# Designing a minibinder against a Pseudomonas DUF3237 protein

The target is a DUF3237 domain-containing protein from Pseudomonas.

Target sequence: MFEGIELQKPGRGTATGTMTGTVKNLYTNVESFFDAEWIWRDNQEGTLRFHGTVDDLEKPGETALIGLHLDREDVSSGTYRIGDAQVKLTLIYMTFIRETGVTREYKGLEGWVELKNSYPDKPISGTLWFKTKSIVLNNYEVNLNFDITDF

Starting minibinder: MKNKPVISFFIKFKGKMVLIPYVDGEIYPFTSSWASGDLDSDESVYEFSPEDFEKVKRISKEIAEALQ

This is the structural model for those sequences.
């Protein structure tokens, strides 16, 4: 622990795989191709969580992140939707300014994932779609294919 | 190739979880409900004071280098 900073998770969370798709700004109608440069995955507390990032996707100096969280890692293959009572799905789009750390988190208001899960083996793959809430005249529609083979 | 050596980890600072991507010798920390796991939060915008941001960057880089 250094100066009030405490390492919380195991180091080195890089996952192997791909996350590719599109991010559309619904206020400008500008669509960006998302091809994750860096992928993280973990299963802390029995959950399934991953995200991918792309630097300078929409704006220079900003990193874009697409993330998925399921509250159980052992879910069967199938479709999960935001608002499901049995398995809580969270989808997010997030941007942060690298120089300042200012972060805008656009949580999904509606969306789904079509998941192929190999649990207890590591590989997962599938597709997801969501639309986000608005922050100061911005919101997004995301379409993504993912194939995460190891973490 | 975009497959550069990458380390990512979480730290706790002032009661907040911070995700630390360490990519090609650089640190770009952020905090959010995503980092903290508080996925029901209404918060949409997160930021550090400039002093806290520089401190988090400095210390996290030292941690990342030690983890190599």
């Amino acid at each position: 622990m250094f100066e009030g900073i405490e390492l919380q998770k195991p180091g080195r969370g890089t996952a192997t795989g791909t996350m590719t798709g599109t991010v559309k700004n619904l206020y400008t109608n500008v669509e960006s191709f998302f091809d994750a440069e860096w992928i993280w995955r973990d299963n802390q507390e029995g959950t399934l969580r991953f995200h991918g990032t792309v630097d300078d996707l929409e704006k220079p100096g900003e990193t874009a992140l697409i993330g998925l969280h399921l509250d159980r890692e052992d879910v069967s293959s199938g479709t999960y939707r935001i608002g499901d009572a049995q398995v809580k799905l969270t989808l997010i789009y997030m941007t942060f300014i690298r120089e300042t750390g200012v972060t805008r988190e656009y949580k999904g208001l509606e969306g789904w994932v079509e998941l192929k899960n190999s649990y207890p083996d590591k590989p997962i793959s599938g597709t997801l779609w969501f639309k986000t809430k608005s922050i100061v005249l911005n919101n997004y529609e995301v379409n993504l294919n993912f194939d995460i083979t190891d973490f | 190739m975009k497959n550069k050596p990458v380390i990512s980890f979480f730290i706790k600072f002032k009661g907040k979880m911070v995700l630390i991507p360490y990519v090609d010798g650089e640190i770009y920390p952020f905090t959010s409900s995503w980092a903290s796991g508080d996925l029901d939060s209404d918060e949409s915008v997160y930021e550090f004071s400039p002093e806290d941001f520089e401190k988090v960057k400095r210390i996290s880089k030292e941690i990342a280098e030690a983890l190599q």

All structures and binding effects described here are computed predictions, and none has been measured.

## The first strand and the loop around binder W34

What happens when the binder takes F9D in its first strand and I59W in its helix?

Result: Predicted binding is reduced, so the starting design remains the template, the best design so far on which each candidate is built. F9 rests against target L7, whereas aspartate finds no steady partner. W59 keeps target I5 but loses F2 and E3. Either mutation could be weakening this largely nonpolar patch.

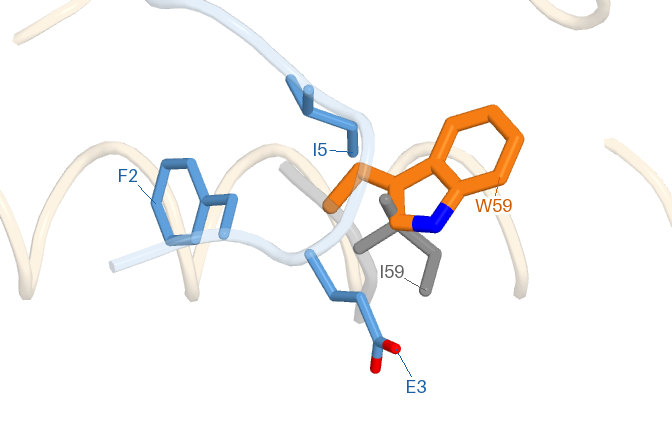
I59W beside target F2, E3 and I5, with the old side chain gray, the new one orange and target residues blue. Here and below, any dashes link polar atoms that lie close in one sampled model; the text counts only contacts that most of the models share.

How does the binder respond to amides in place of aromatic rings, F10Q in the first strand and W34N in a loop?

Result: The predicted loss is large, and the candidate cannot be placed reliably on the target. In the template, F10 lies against target K9 and W40, while W34 nestles among target R49, H51, G67, L68, H69, I92 and M94. Asparagine is probably too small and polar to fill that pocket.

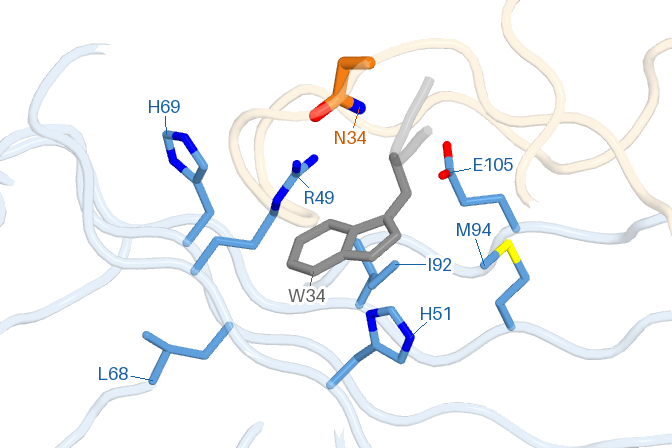
W34N, laid onto the template's pose, among target R49, H51, H69, I92 and M94.

What if the same positions carry negative charge, as F10E and W34E?

Result: This candidate is predicted to bind far worse, again without a trustworthy pose. Glutamate offers no broad ring surface and is costly to bury, though the paired mutations leave open which position matters more.

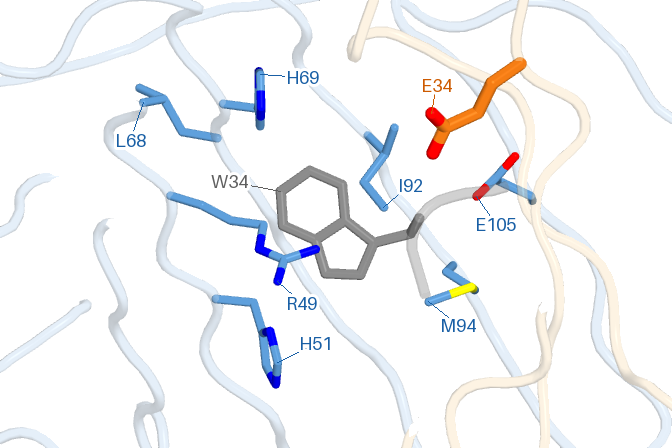
W34E, laid onto the template's pose, among target R49, H51, I92 and E105.

What does F10P do on its own?

Result: Predicted binding is essentially unchanged, and the template stays. Proline gives up the contacts with target K9 and W40, but touches Q8 and preserves backbone hydrogen bonding to it. The ring at position 10 appears dispensable, which points toward W34 as the source of the preceding losses.

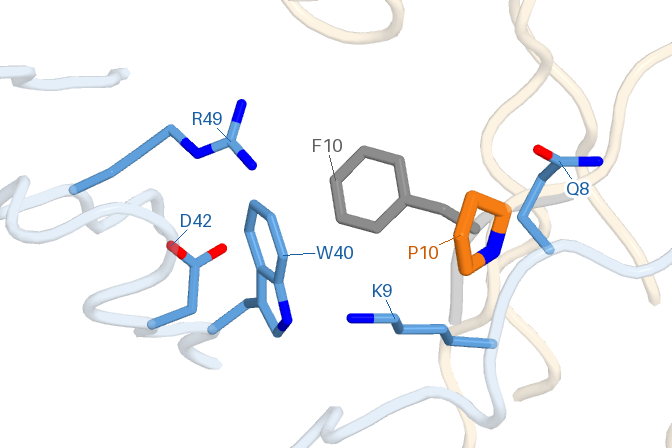
F10P near target Q8, K9, W40 and R49.

Suppose W34N is paired with another loop mutation, V45S. What follows?

Result: Predicted binding is greatly reduced, and no dependable pose emerges. V45 only grazes target V102, T103, R104 and I135, so it has little contact to lose. Removing W34 from its pocket is the likelier cause, although that mutation is not tested alone.

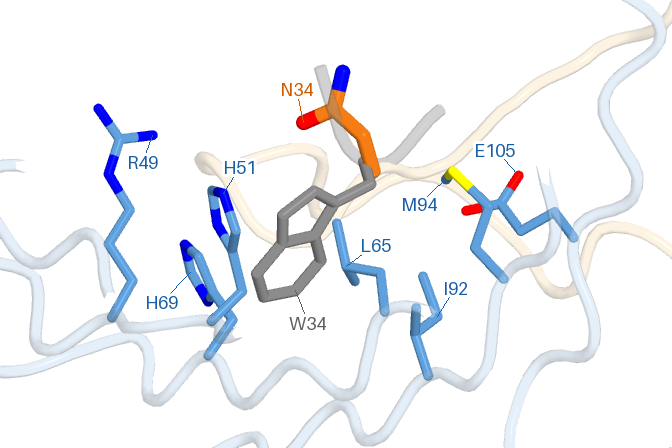
W34N with target R49, H51, L65, H69, I92 and M94.

## The strands and the helix

What comes of exchanging positive charges for aliphatic groups, with K12L in the first strand and R58I in the helix?

Result: Predicted binding holds about level, and neither mutation is kept. L12 retains the backbone hydrogen bond to target E6 while losing contact with Q8. I58 forfeits the salt bridge to target E3, and binder K55 also lets go of E3. These polar contacts seem to contribute little, perhaps because water competes for them.

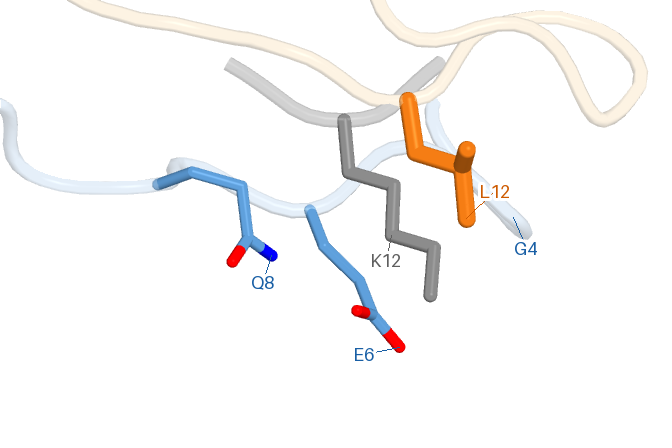
K12L beside target G4, E6 and Q8.

How does F10W fare together with P21D in the second strand?

Result: The pair is predicted to boost binding greatly, and this candidate becomes the template. W10 extends the backbone hydrogen bonding from target Q8 to K9. Where P21 simply leaned on target W38, D21 hydrogen-bonds to W38, H51 and T53. Binder N3 and K4 also engage target E37, while binder W34 loses its contacts with R49 and its hydrogen bond to H51. The new polar network is a plausible explanation, but neither mutation can claim the credit alone.

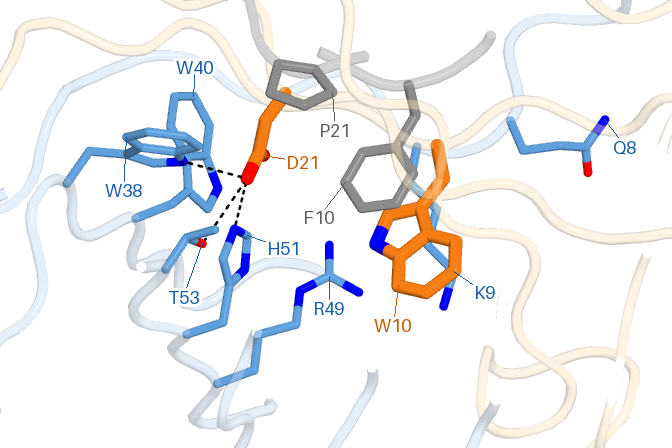
F10W and P21D with target Q8, K9, W38, W40, H51 and T53.

What about glutamates in the first strand and the long loop, W10E and S44E?

Result: There is no appreciable change in predicted binding, and the template stands. E10 keeps the backbone bonds and adds a salt bridge to target R49. E44 maintains its backbone pairing with target E105 and turns a hydrogen bond to K133 into a salt bridge. The new ion pairs may only repay the cost of shedding water. Tolerance of E10 also hints that D21 matters more than W10.

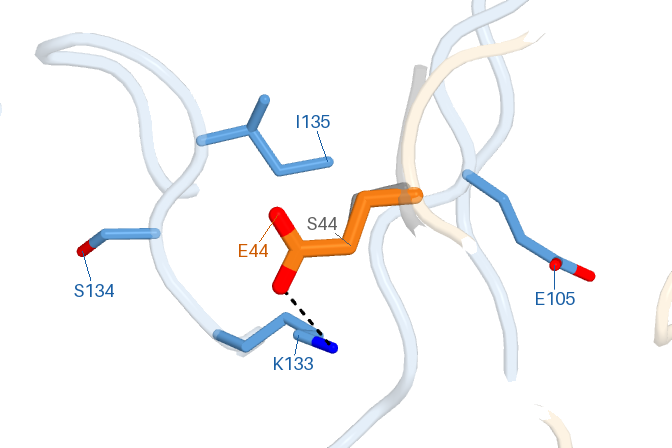
S44E near target E105, K133, S134 and I135.

Does shortening a side chain at the end of the helix, L67V, make a difference?

Result: The candidate is predicted to bind about as well, and L67 stays. Its backbone hydrogen bond to target R12 disappears with valine, which has no lasting contact. This end of the helix appears peripheral.

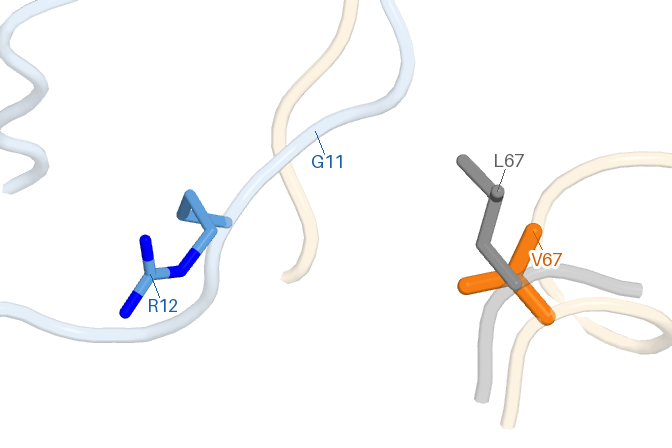
L67V beside target G11 and R12.

## The long loop and the neighboring strands

What is the effect of T31L, at the start of the binder's long loop?

Result: Predicted binding is improved, and T31L joins the template. T31 makes a backbone hydrogen bond with target T103, which L31 merely brushes, so the local contacts do not explain the gain. Elsewhere, binder S8 pairs with the backbone of target G11, and binder W10 and L19 settle against target W40. The benefit may come indirectly, from a shift in how the binder sits.

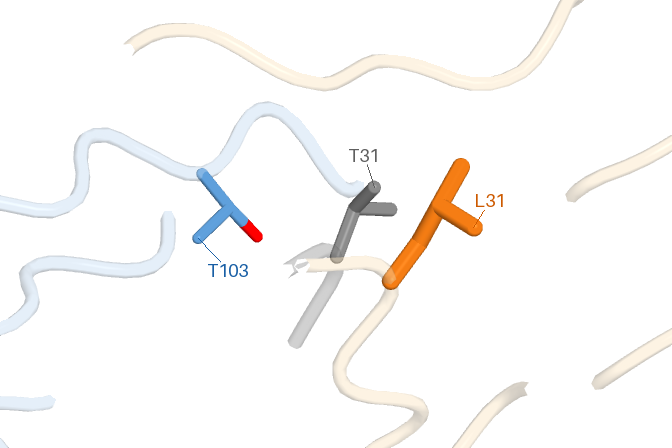
T31L next to target T103.

Where do W10Y and the loop mutation L39D take the design?

Result: They bring a large predicted loss and are dropped. Y10 keeps the backbone bonds to target Q8 and K9, trading contact with W40 and Q44 for R49. L39 lies against target H69 and T90 and makes a backbone hydrogen bond with K107; D39 exchanges all this for a salt bridge to K88. Binder W34 also loses hydrogen bonds that it has in this template. Since position 10 tolerates quite different residues, L39D is the stronger suspect.

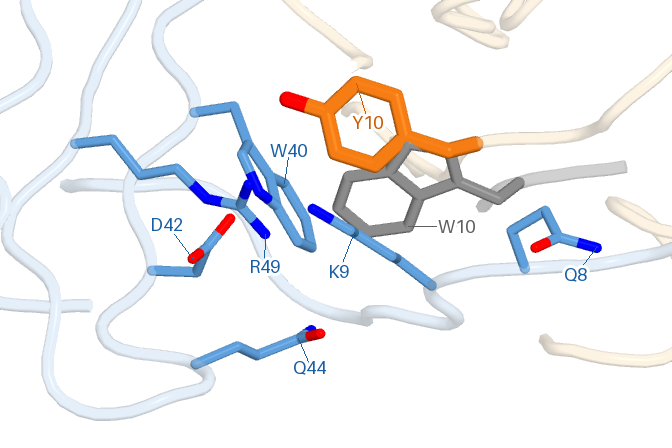
W10Y with target Q8, K9, W40, Q44 and R49.

How do charges in place of nonpolar groups play out, with M17K in the second strand and V45E in the loop?

Result: This candidate is predicted to bind better, and both mutations enter the template. K17 loses the contact methionine made with target Q8. E45 reaches farther than valine, lying along target R104 and I135 and forming a salt bridge with R104. That charge pairing is the more visible explanation, though the mutations are not separated.

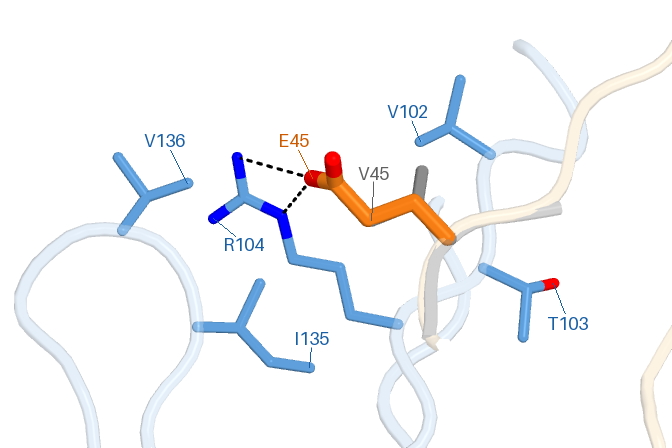
V45E beside target V102, T103, R104 and I135.

What if K12V in the first strand accompanies L39W in the loop?

Result: Predicted binding falls sharply, so the template is retained. V12 preserves the contacts with target E6 and Q8. W39 touches target T90, I92, E105 and K107, but loses H69 and the backbone hydrogen bond with K107. Binder W34 also loses its backbone bond with target R49. The larger ring may unseat the loop, suggesting that hydrophobicity alone is insufficient at position 39.

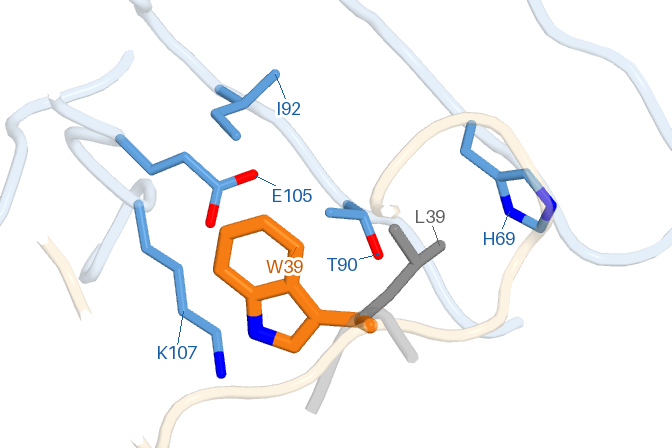
L39W among target H69, T90, I92, E105 and K107.

What does W10E do in the company of L39P?

Result: The combination is predicted to diminish binding greatly and is set aside. E10 keeps its backbone pairing with target Q8 and forms a salt bridge to R49, while leaving P10, G11 and W40. P39 has none of leucine's steady contacts. W10E was tolerated in an earlier template, so the short, rigid proline is probably responsible.

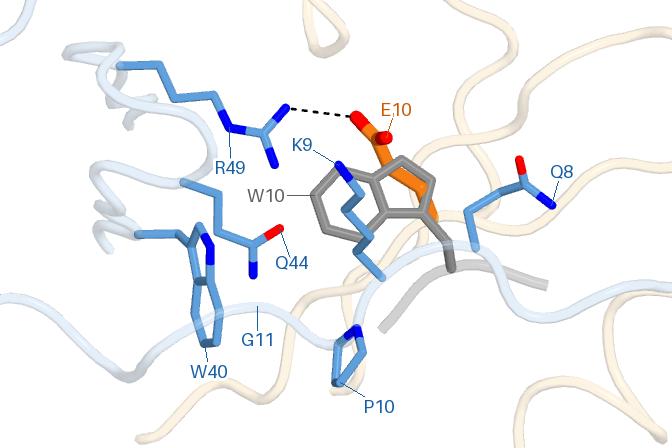
W10E near target Q8, P10, G11, W40 and R49.

And what happens with L39E alone?

Result: Predicted binding is greatly reduced, and leucine stays. Glutamate abandons target H69 and T90 and only skims K107. Farther away, binder W10 and L19 lose touch with target W40. This candidate isolates position 39 and, with the aspartate, tryptophan and proline variants, suggests that the site needs both leucine's shape and its nonpolar character.

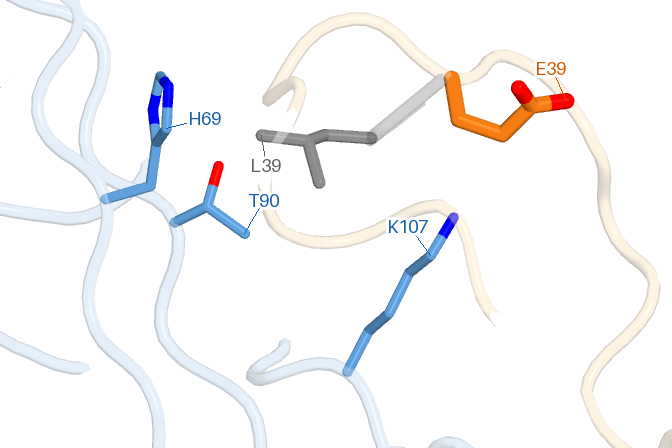
L39E with target H69, T90 and K107.

What changes when D21N removes a charge from the second strand?

Result: Predicted binding is about the same, and the template keeps D21. Asparagine hydrogen-bonds to target W38 and H51 just as aspartate does here. A short hydrogen-bonding side chain seems to suffice, with or without charge.

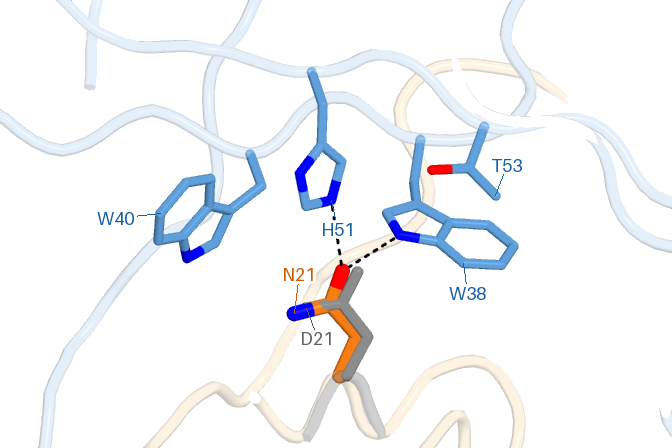
D21N near target W38, W40, H51 and T53.

## The helix and the target's N-terminal segment

How does the design respond to L31P in the loop with E62K in the helix?

Result: It is predicted to bind far worse, and neither mutation is carried forward. Proline, like leucine, makes only glancing contact with target T103, and K62 loses a faint contact with target F2. These contacts do not explain so large an effect. Proline might distort the loop leading to binder W34, or the charge reversal might disturb the helix.

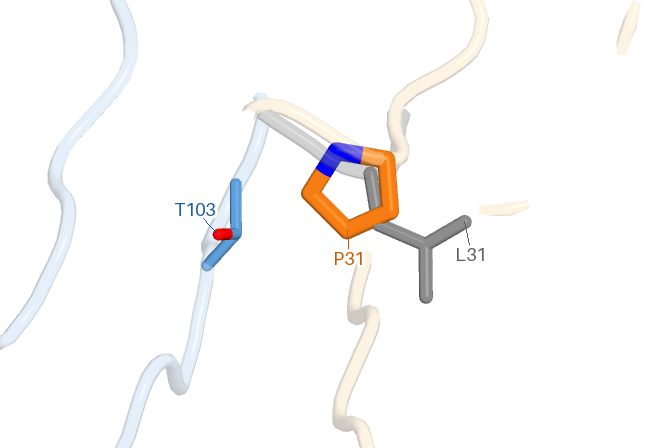
L31P beside target T103.

What do V6M, near the binder's N-terminus, and F53Y, in its helix, do together?

Result: They leave predicted binding roughly unchanged and are not adopted. M6 keeps valine's contacts with target T14 and W38 and also reaches W40. Y53 occupies the same surface as phenylalanine, target F96 and R98 through G101, adding a hydrogen bond to the R98 backbone. Both sites appear to have spare room, but filling it brings no evident benefit.

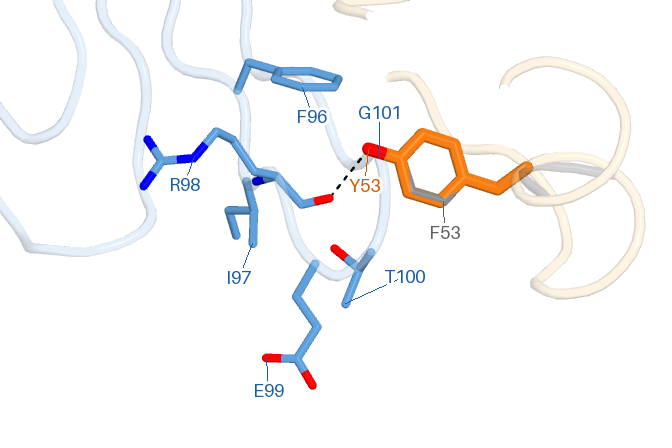
F53Y against target F96, R98, E99, T100 and G101.

What follows from replacing isoleucines with rings, I11F in the first strand and I63F in the helix?

Result: A large loss is predicted, and the template stands. F11 still touches target I5, and F63 adds I5 to the existing contact with L7. However, binder K12 loses its backbone pairing with target E6, and binder L19 leaves target W40. The rings may crowd the target's N-terminal segment and pry the paired strands apart.

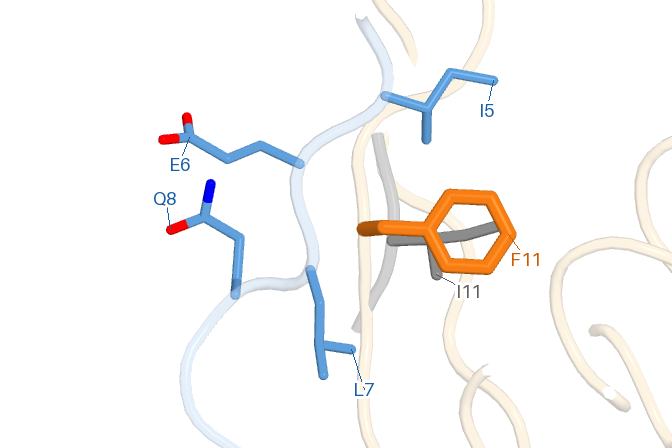
I11F alongside target I5, E6, L7 and Q8.

## The whole interface

The best design carries F10W, M17K, P21D, T31L and V45E. It is predicted to bind far better than the starting design, and its interface is modelled with confidence.

Final sequence: MKNKPVISFWIKFKGKKVLIDYVDGEIYPFLSSWASGDLDSDESEYEFSPEDFEKVKRISKEIAEALQ

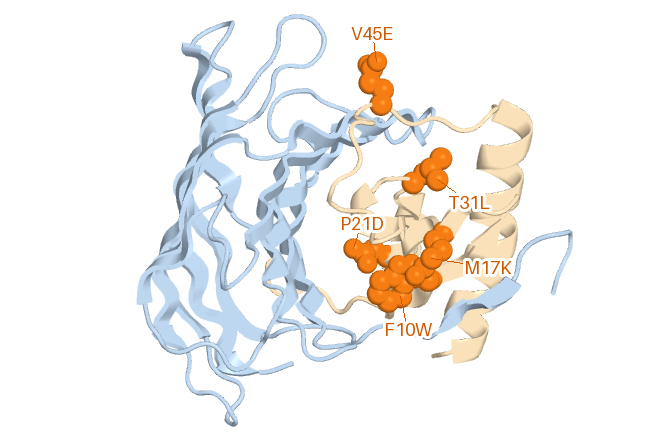
The final complex, with the target pale blue, the binder pale orange and side chains that differ from the start as orange spheres.

The predictions favor a binder loop with tryptophan at 34, filling the pocket around target H51, H69 and I92, and leucine at 39, against target H69 and T90. Every candidate that replaces either suffers a large predicted loss. In the same loop, leucine is favored at 31, apparently indirectly, and glutamate at 45 probably helps by pairing with target R104.

Along the binder's first strand, the predictions favor intact backbone pairing with target E6 and Q8, while the side chain at 10 seems free to vary. Binder position 21 suits aspartate or asparagine, which can hydrogen-bond to target W38 and H51. Near target I5 and L7, the favored binder residues are F9 and compact isoleucines at 11, 59 and 63, and an aromatic ring at binder 53 covers the target's turn around E99 and T100.

The predictions argue against small or charged replacements for the loop anchors, a bulky ring at 39, and enlarging 11 and 63 together. Proline at 31 or 39 is also suspect, though each appears only in a pair. An added salt bridge or contact is no assurance of a predicted gain, especially when it costs a well-fitted nonpolar side chain or the backbone pairing.